Client: An aspartate sits just past an arginine and a lysine on my target, a tetratricopeptide repeat protein from Clostridium. I want to understand what a minibinder needs in order to sit there.

The target sequence is: MRIFNFLKKKPTESFSIDQNFDDDQQTYTDNICIDEENGYEANKKAMAFEKNGNIEKAIELYEESINYNFDGNGPYDRLAILYRKQKDYKNEIRVLNKAIDVFSYLETNSPRKDVPIKLNKFKERLSKAIELQKNNITE

The starting binder, 77 residues long, is: MMTKEERYQRILEIIKELAKEDQQDYVKDPEEVRATIETVADMLPPDASPEFVAEAFFFYFLNGGESVFKKIIGKLQ

This is the structural model for those sequences.
Amino acid sequence: MRIFNFLKKKPTESFSIDQNFDDDQQTYTDNICIDEENGYEANKKAMAFEKNGNIEKAIELYEESINYNFDGNGPYDRLAILYRKQKDYKNEIRVLNKAIDVFSYLETNSPRKDVPIKLNKFKERLSKAIELQKNNITE
Amino acid sequence: MMTKEERYQRILEIIKELAKEDQQDYVKDPEEVRATIETVADMLPPDASPEFVAEAFFFYFLNGGESVFKKIIGKLQ
């Protein structure tokens, strides 16, 4: 049998709490759960595999890092670059949207001054990737 | 006496040298690099050496995350 670690007691449902934020921010980005340690470890391993030329393994580990909602821009940047080189615009767009979700959360919830610049860069890259996808679609 | 801009340029020069030595792809957009250097420098003592700021830049840039960066700060002199 399993050892039970009782989770916390969720307070309540409290749907409408601090509604002082922008009305247009009613997305799920308010619920980003960042796991910095696991995101960092996966990213660190991914960088080592990439440096050694094992691109497939590096991609797997970068994907693991962003699934932890890692709050460093590195794995998002690397995945976008690698997928762009493969002309895999579908996955590039997916990763850039993920980066925008995380960094939009950080823009509101972190004092890091580099976040607005990086968020804007992700948005610009997303627009370009969408354009490239349109120009290269073949059924 | 080093101005703020001269200090920034010195830090950037060191970052470029370290990136060559480690075969690292560092951020090539000057605006993003500058914002990142400023973010790192703001989290360090004002008298941190340009060399230390440049090393901390790579730790912050590669790892990200404020919590991981503060572990680096615990090693400051």

Consultant: That is the target's D114, which the binder meets with A35 and T39 on helix 3 and Y60 on helix 4. Binder L62, N63 and V68 cover a second patch, around target Y40 and M47. Every structure and outcome here is computed, with no experiment behind it.

Client: On binder helix 3, E32 lies against target I117 and K118, near the like-charged D77, while T36 grazes target D114 and K118. Could E32Q/T36N boost affinity?

Consultant: No, predicted binding falls sharply. The variant has no reliable pose, so there are no contacts to explain the loss, and neither replacement can be singled out.

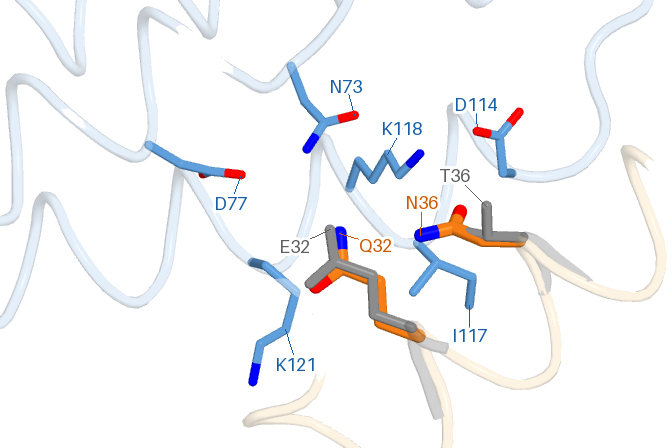
E32Q/T36N laid onto the earlier pose near target D77, D114, I117 and K118, with old side chains gray, new ones orange and target residues blue. Dashes in these pictures mark polar contacts in a single prediction; some don't hold up in repeat predictions, and the text doesn't count them.

Client: Binder E66, on helix 5, only brushes target E36, D71 and P111. What is the verdict on T36N/E66H: tighter, looser or the same?

Consultant: Looser, by prediction, and again the binder cannot be placed with confidence. T36N is common to both losses, which makes it a suspect, but it is not tested alone.

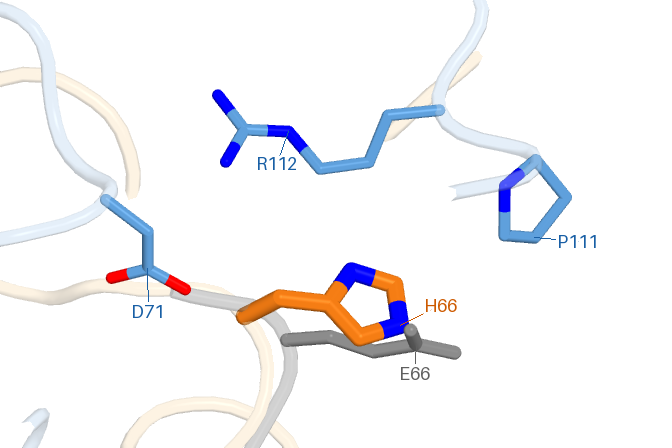
E66H beside target D71, P111 and R112.

Client: Binder T39 rests on target D114 and hydrogen-bonds to its backbone. Would changing it along with E32, as E32D/T39K, help or hurt?

Consultant: It is expected to hurt badly, and no dependable pose emerges. A long, positive lysine may fit poorly near target R112 and K113, though the shorter acid at 32 could also contribute.

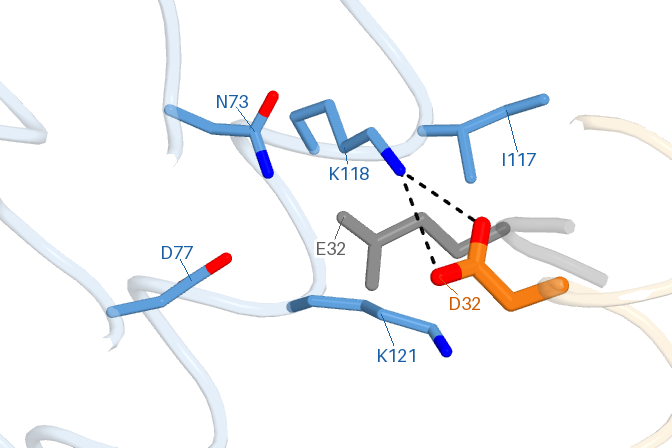
E32D near target D77, I117, K118 and K121.

Client: V68, on binder helix 5, leans on target Y40. Would V68S raise or lower binding?

Consultant: Neither; predicted binding is about unchanged. The pose shifts, and serine still lies against Y40, so this contact does not seem to require valine's hydrophobic branches.

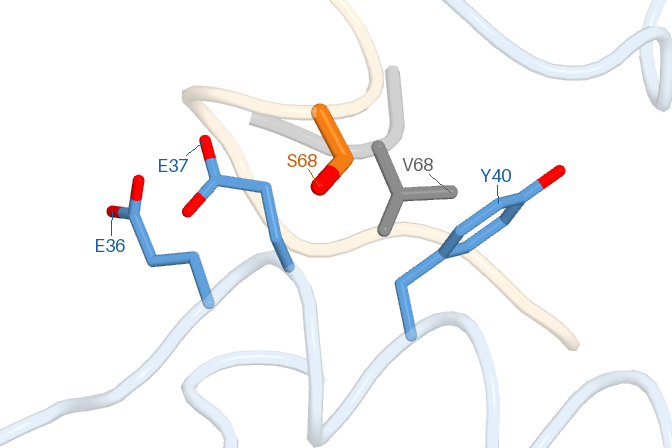
V68S near target E36, E37 and Y40, with the old binder laid onto the new pose.

Client: Q23, on binder helix 2, has no lasting contact with the target. Could Q23A strengthen binding?

Consultant: No, modelled binding stays level. The binder settles somewhat differently, but alanine finds no steady partner either, so trimming the side chain probably removes nothing the interface uses.

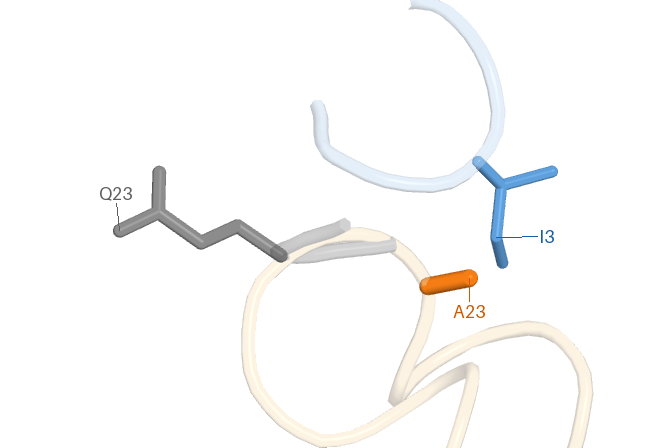
Q23A and target I3, with the old binder laid onto the new pose.

Client: On the same helix, D25 just reaches target R78. Is D25N tighter, looser or the same?

Consultant: The same, as computed. The neutral asparagine loses that faint contact, suggesting that the attraction to R78 adds little. The starting sequence remains the working design.

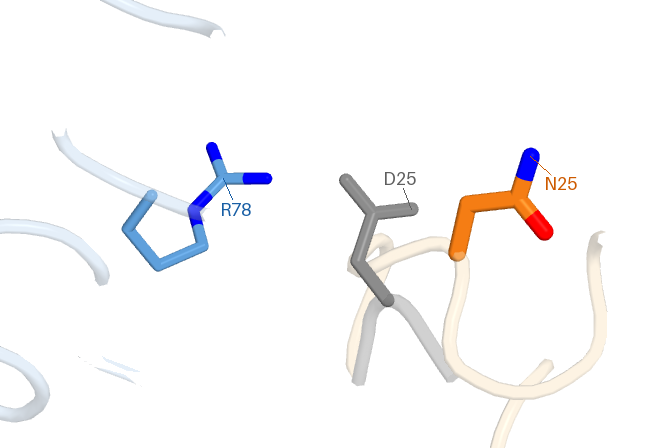
D25N beside target R78.

Client: N63, on binder helix 4, sits against target Y40. Does N63Y help or hurt the interaction?

Consultant: It helps greatly in the predictions, and this variant becomes the working design. Tyrosine keeps the Y40 contact, extends across target K44 and M47, and hydrogen-bonds through its backbone to target N43. Binder F61 also comes to rest on target K118. The broad ring probably covers nonpolar surface that asparagine cannot reach, including the methionine and the hydrocarbon stem of K44.

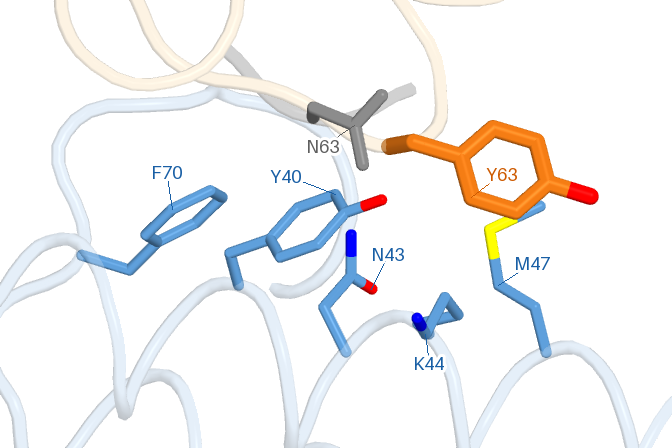
N63Y among target Y40, N43, K44 and M47.

Client: Nearby, binder Y60 hydrogen-bonds to target R112 and D114. Binder F61 touches target K118, and its backbone bonds to target N73. Relative to the working design, would Y60R/F61A raise or lower binding?

Consultant: Lower it, by a large predicted margin. Arginine loses both hydrogen bonds and puts a positive charge against R112, while alanine only skims target N73 and G74. Binder Y63 loses its bond to target N43, although binder D25 gains a salt bridge to target R78. Repulsion and lost aromatic packing are both plausible causes, and this pair cannot separate them.

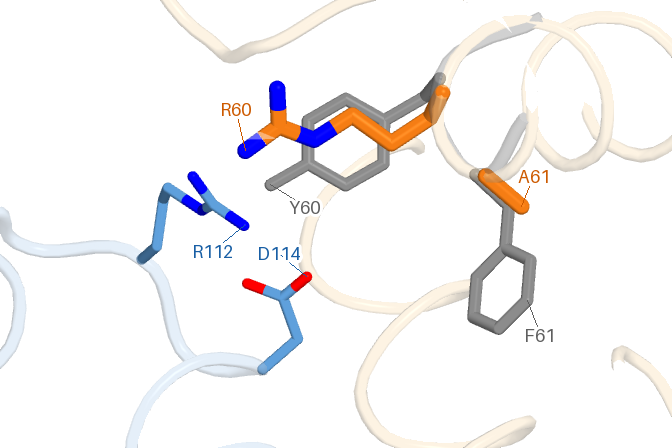
Y60R/F61A near target R112 and D114, with the old binder laid onto the new pose.

Client: F52, also on binder helix 4, makes no consistent target contact. Could F52E boost affinity?

Consultant: No, it is expected to stay level. Glutamate has no steady partner either. In a shifted pose, binder V68 picks up target E37 and binder Y63 drops its bond to target N43, so that bond appears dispensable.

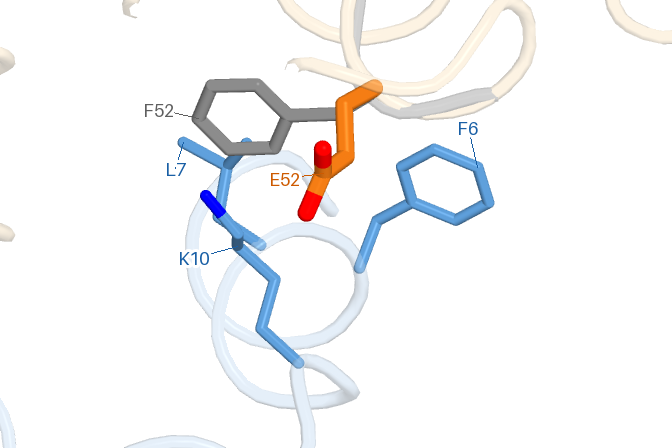
F52E with target F6, L7 and K10, the old binder laid onto the new pose.

Client: Binder E32 now lies along target K118 and K121, still close to the acidic D77. What is your verdict on E32V?

Consultant: About the same predicted binding. Valine touches both lysines without the like-charge pairing, while binder Y63 loses its bond to target N43. Relief from repulsion may be offset by lost attraction to the lysines.

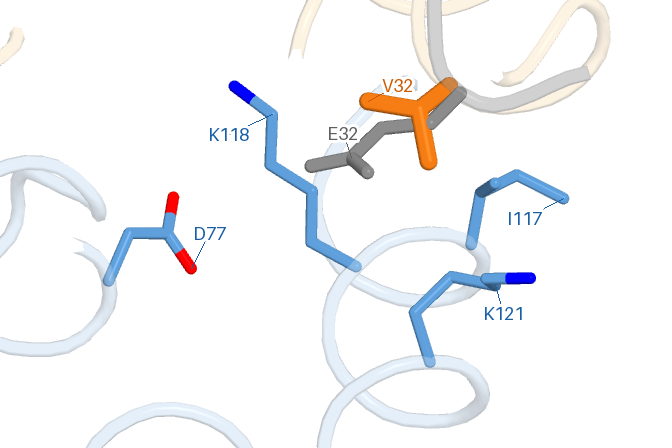
E32V beside target D77, I117, K118 and K121.

Client: In the working design, binder E66 hydrogen-bonds to target S110, rests on R112 and bonds through its backbone to D71. Would E66R help or hurt?

Consultant: Hurt, according to the predictions. The pose moves, leaving arginine in glancing contact with target F21, D71 and P111. Binder F59, F61 and Y63 lose contacts with target Y40, K118 and N43, respectively. An acid probably suits this positively charged target loop better than another base does.

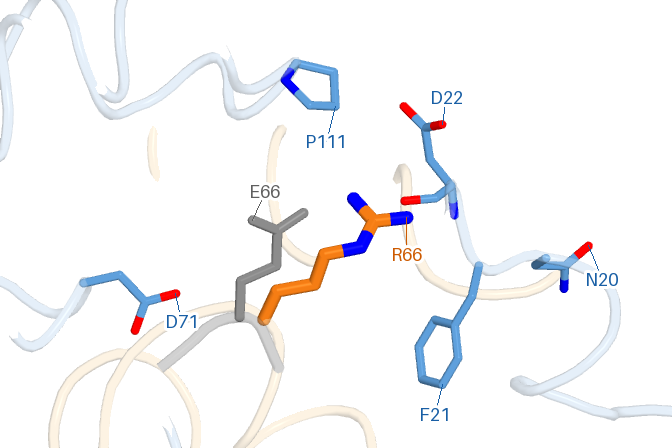
E66R near target F21, D71 and P111, with the old binder laid onto the new pose.

Client: Binder T39 now hydrogen-bonds to both the backbone and the side chain of target D114. Should T39N raise or lower binding?

Consultant: The prediction is that it lowers it. Asparagine lies against target R112 and D114 but bonds to the K113 backbone instead. The shifted binder gains links to target R78 and D71, yet loses contacts at Y40, N43 and M47. Threonine's compact shape and hydroxyl seem matched to D114, which would also fit the loss with E32D/T39K.

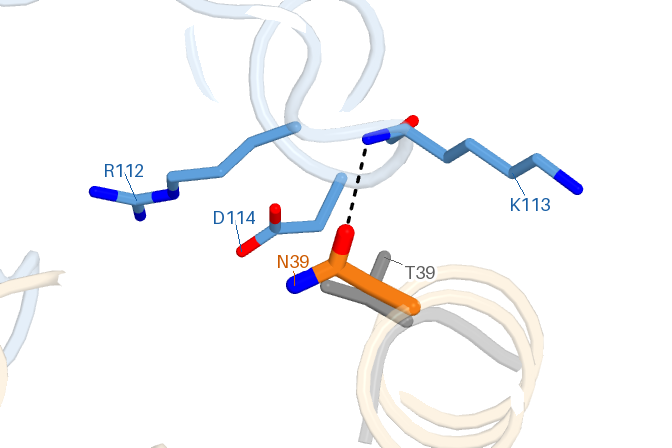
T39N beside target R112, K113 and D114.

Client: E31, on binder helix 3, presses against target I117. Could E31D improve binding?

Consultant: No, computed binding holds about level. The shorter acid hardly reaches I117, the pose shifts, and binder F61 comes off target K118. Neither contact looks decisive by itself.

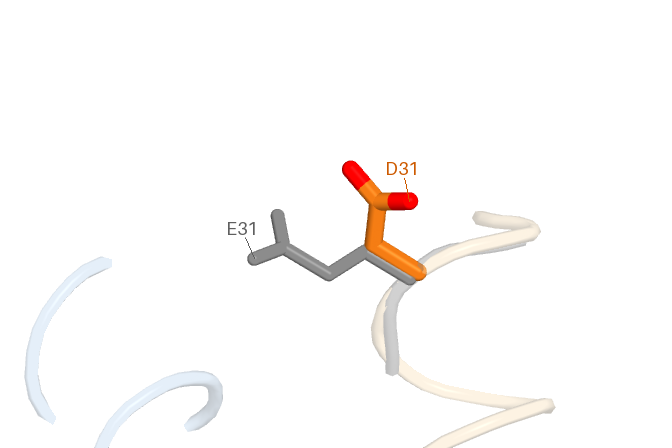
E31D, with the old binder laid onto the new pose and no target residue close enough to draw.

Client: Binder Q24, on helix 2, has no stable target contact, whereas F61 engages target N73 and K118. Is Q24N/F61G tighter, looser or the same?

Consultant: Far looser, as modelled. Neither new residue holds on to the target. The pose changes, bringing binder F59 to target L7, while binder Y63 loses target N43, K44 and M47. F61G is the likelier cause, since glycine removes the ring and can loosen a helix, but both variants that replace F61 carry a second change.

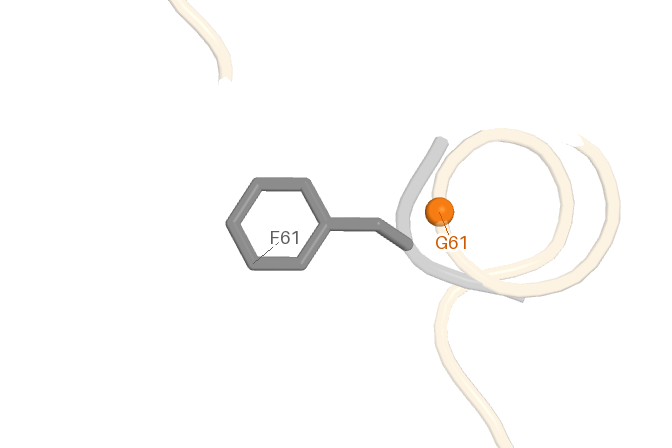
F61G, with the old binder laid onto the new pose and no target residue near enough to show.

Client: G64, in the binder loop between helices 4 and 5, lightly touches target Y40, F70 and G72. Would G64A help or hurt?

Consultant: It is predicted to help, and it joins N63Y in the working design. Alanine makes the same light contacts, but binder S67 gains backbone and side-chain hydrogen bonds to target D71, and binder F59 meets target L7. Because alanine is less flexible than glycine, it may steady the loop and position its neighbours.

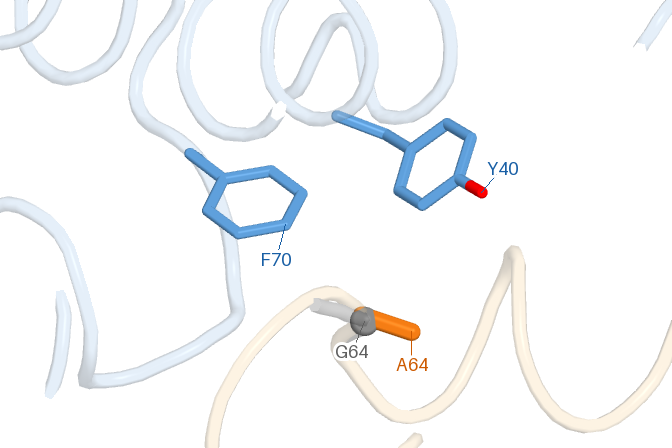
G64A near target Y40 and F70, with the old binder laid onto the new pose.

Client: Besides those bonds to target D71, binder S67 on helix 5 touches target E36. V27, on binder helix 2, has no regular target partner. Would V27L/S67G raise or lower binding?

Consultant: Raise it, the predictions say, so both replacements are carried forward. Leucine still has no steady target contact, and glycine keeps only the backbone bond to D71. Binder F61 gains a backbone bond to target N73 and binder V68 reaches target E37, while binder L76 leaves target F6. Glycine might allow a closer fit, or leucine might improve the binder's internal packing; neither can take the credit alone.

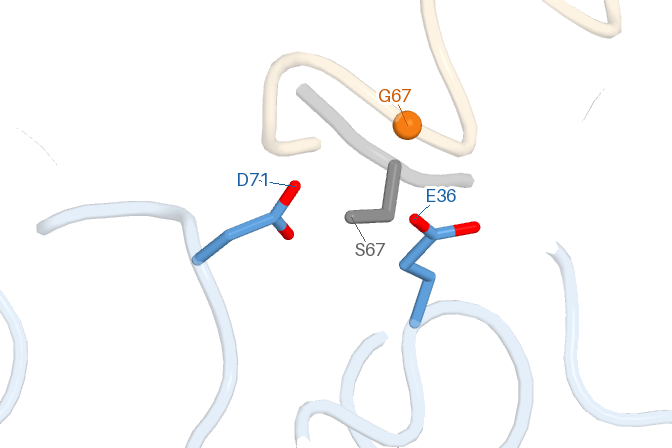
S67G beside target E36 and D71.

Client: I72, on binder helix 5, has no persistent target contact. Could I72R boost affinity?

Consultant: No, predicted affinity stays level, and the working design keeps isoleucine. Arginine does form a salt bridge with target E37, but such pairs often add little at a surface where water competes for both charges.

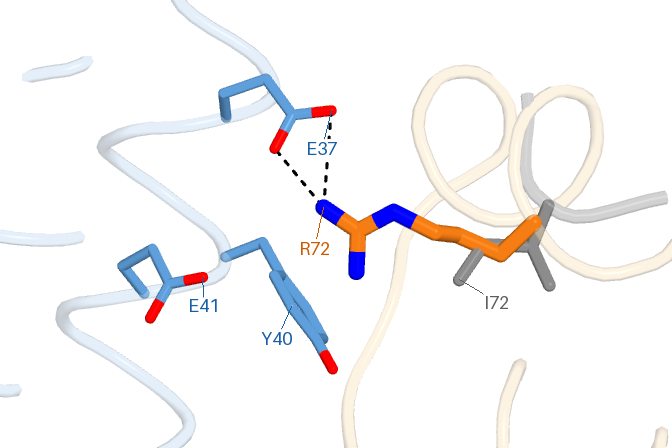
I72R near target E37, Y40 and E41.

Client: Which design ranks highest overall?

Consultant: The one carrying V27L/N63Y/G64A/S67G. It has a confidently modelled interface and is predicted to bind far better than the start.

Its sequence is: MMTKEERYQRILEIIKELAKEDQQDYLKDPEEVRATIETVADMLPPDASPEFVAEAFFFYFLYAGEGVFKKIIGKLQ

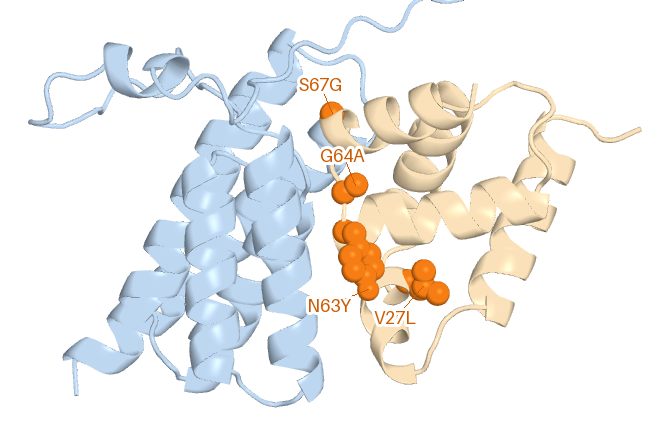
The whole final complex, with the target pale blue, the binder pale orange and side chains that differ from the start as orange spheres.

Client: So what does this target want from a binder?

Consultant: The predictions favor a large aromatic side chain at binder position 63, spread over target K44 and M47, which is the clearest single gain. Around target D114, they favor a compact hydroxyl-bearing residue at binder 39 and, on the evidence of paired replacements, tyrosine at 60 and phenylalanine at 61. Alanine suits the binder loop at 64, and glutamate at 66 suits target S110 and R112. Glycine at binder 67 and leucine at 27 are favored as a pair.

Binder positions 23, 25, 31, 32, 52, 68 and 72 each tolerate a single replacement without predicted benefit, even when it adds a salt bridge or removes a like-charge pairing. The predictions argue against bringing positive side chains toward target R112 and K113, lengthening binder residue 39 or stripping the rings from 60 and 61. More tentatively, they favor keeping binder T36, which hydrogen-bonds to target K118 in the final design.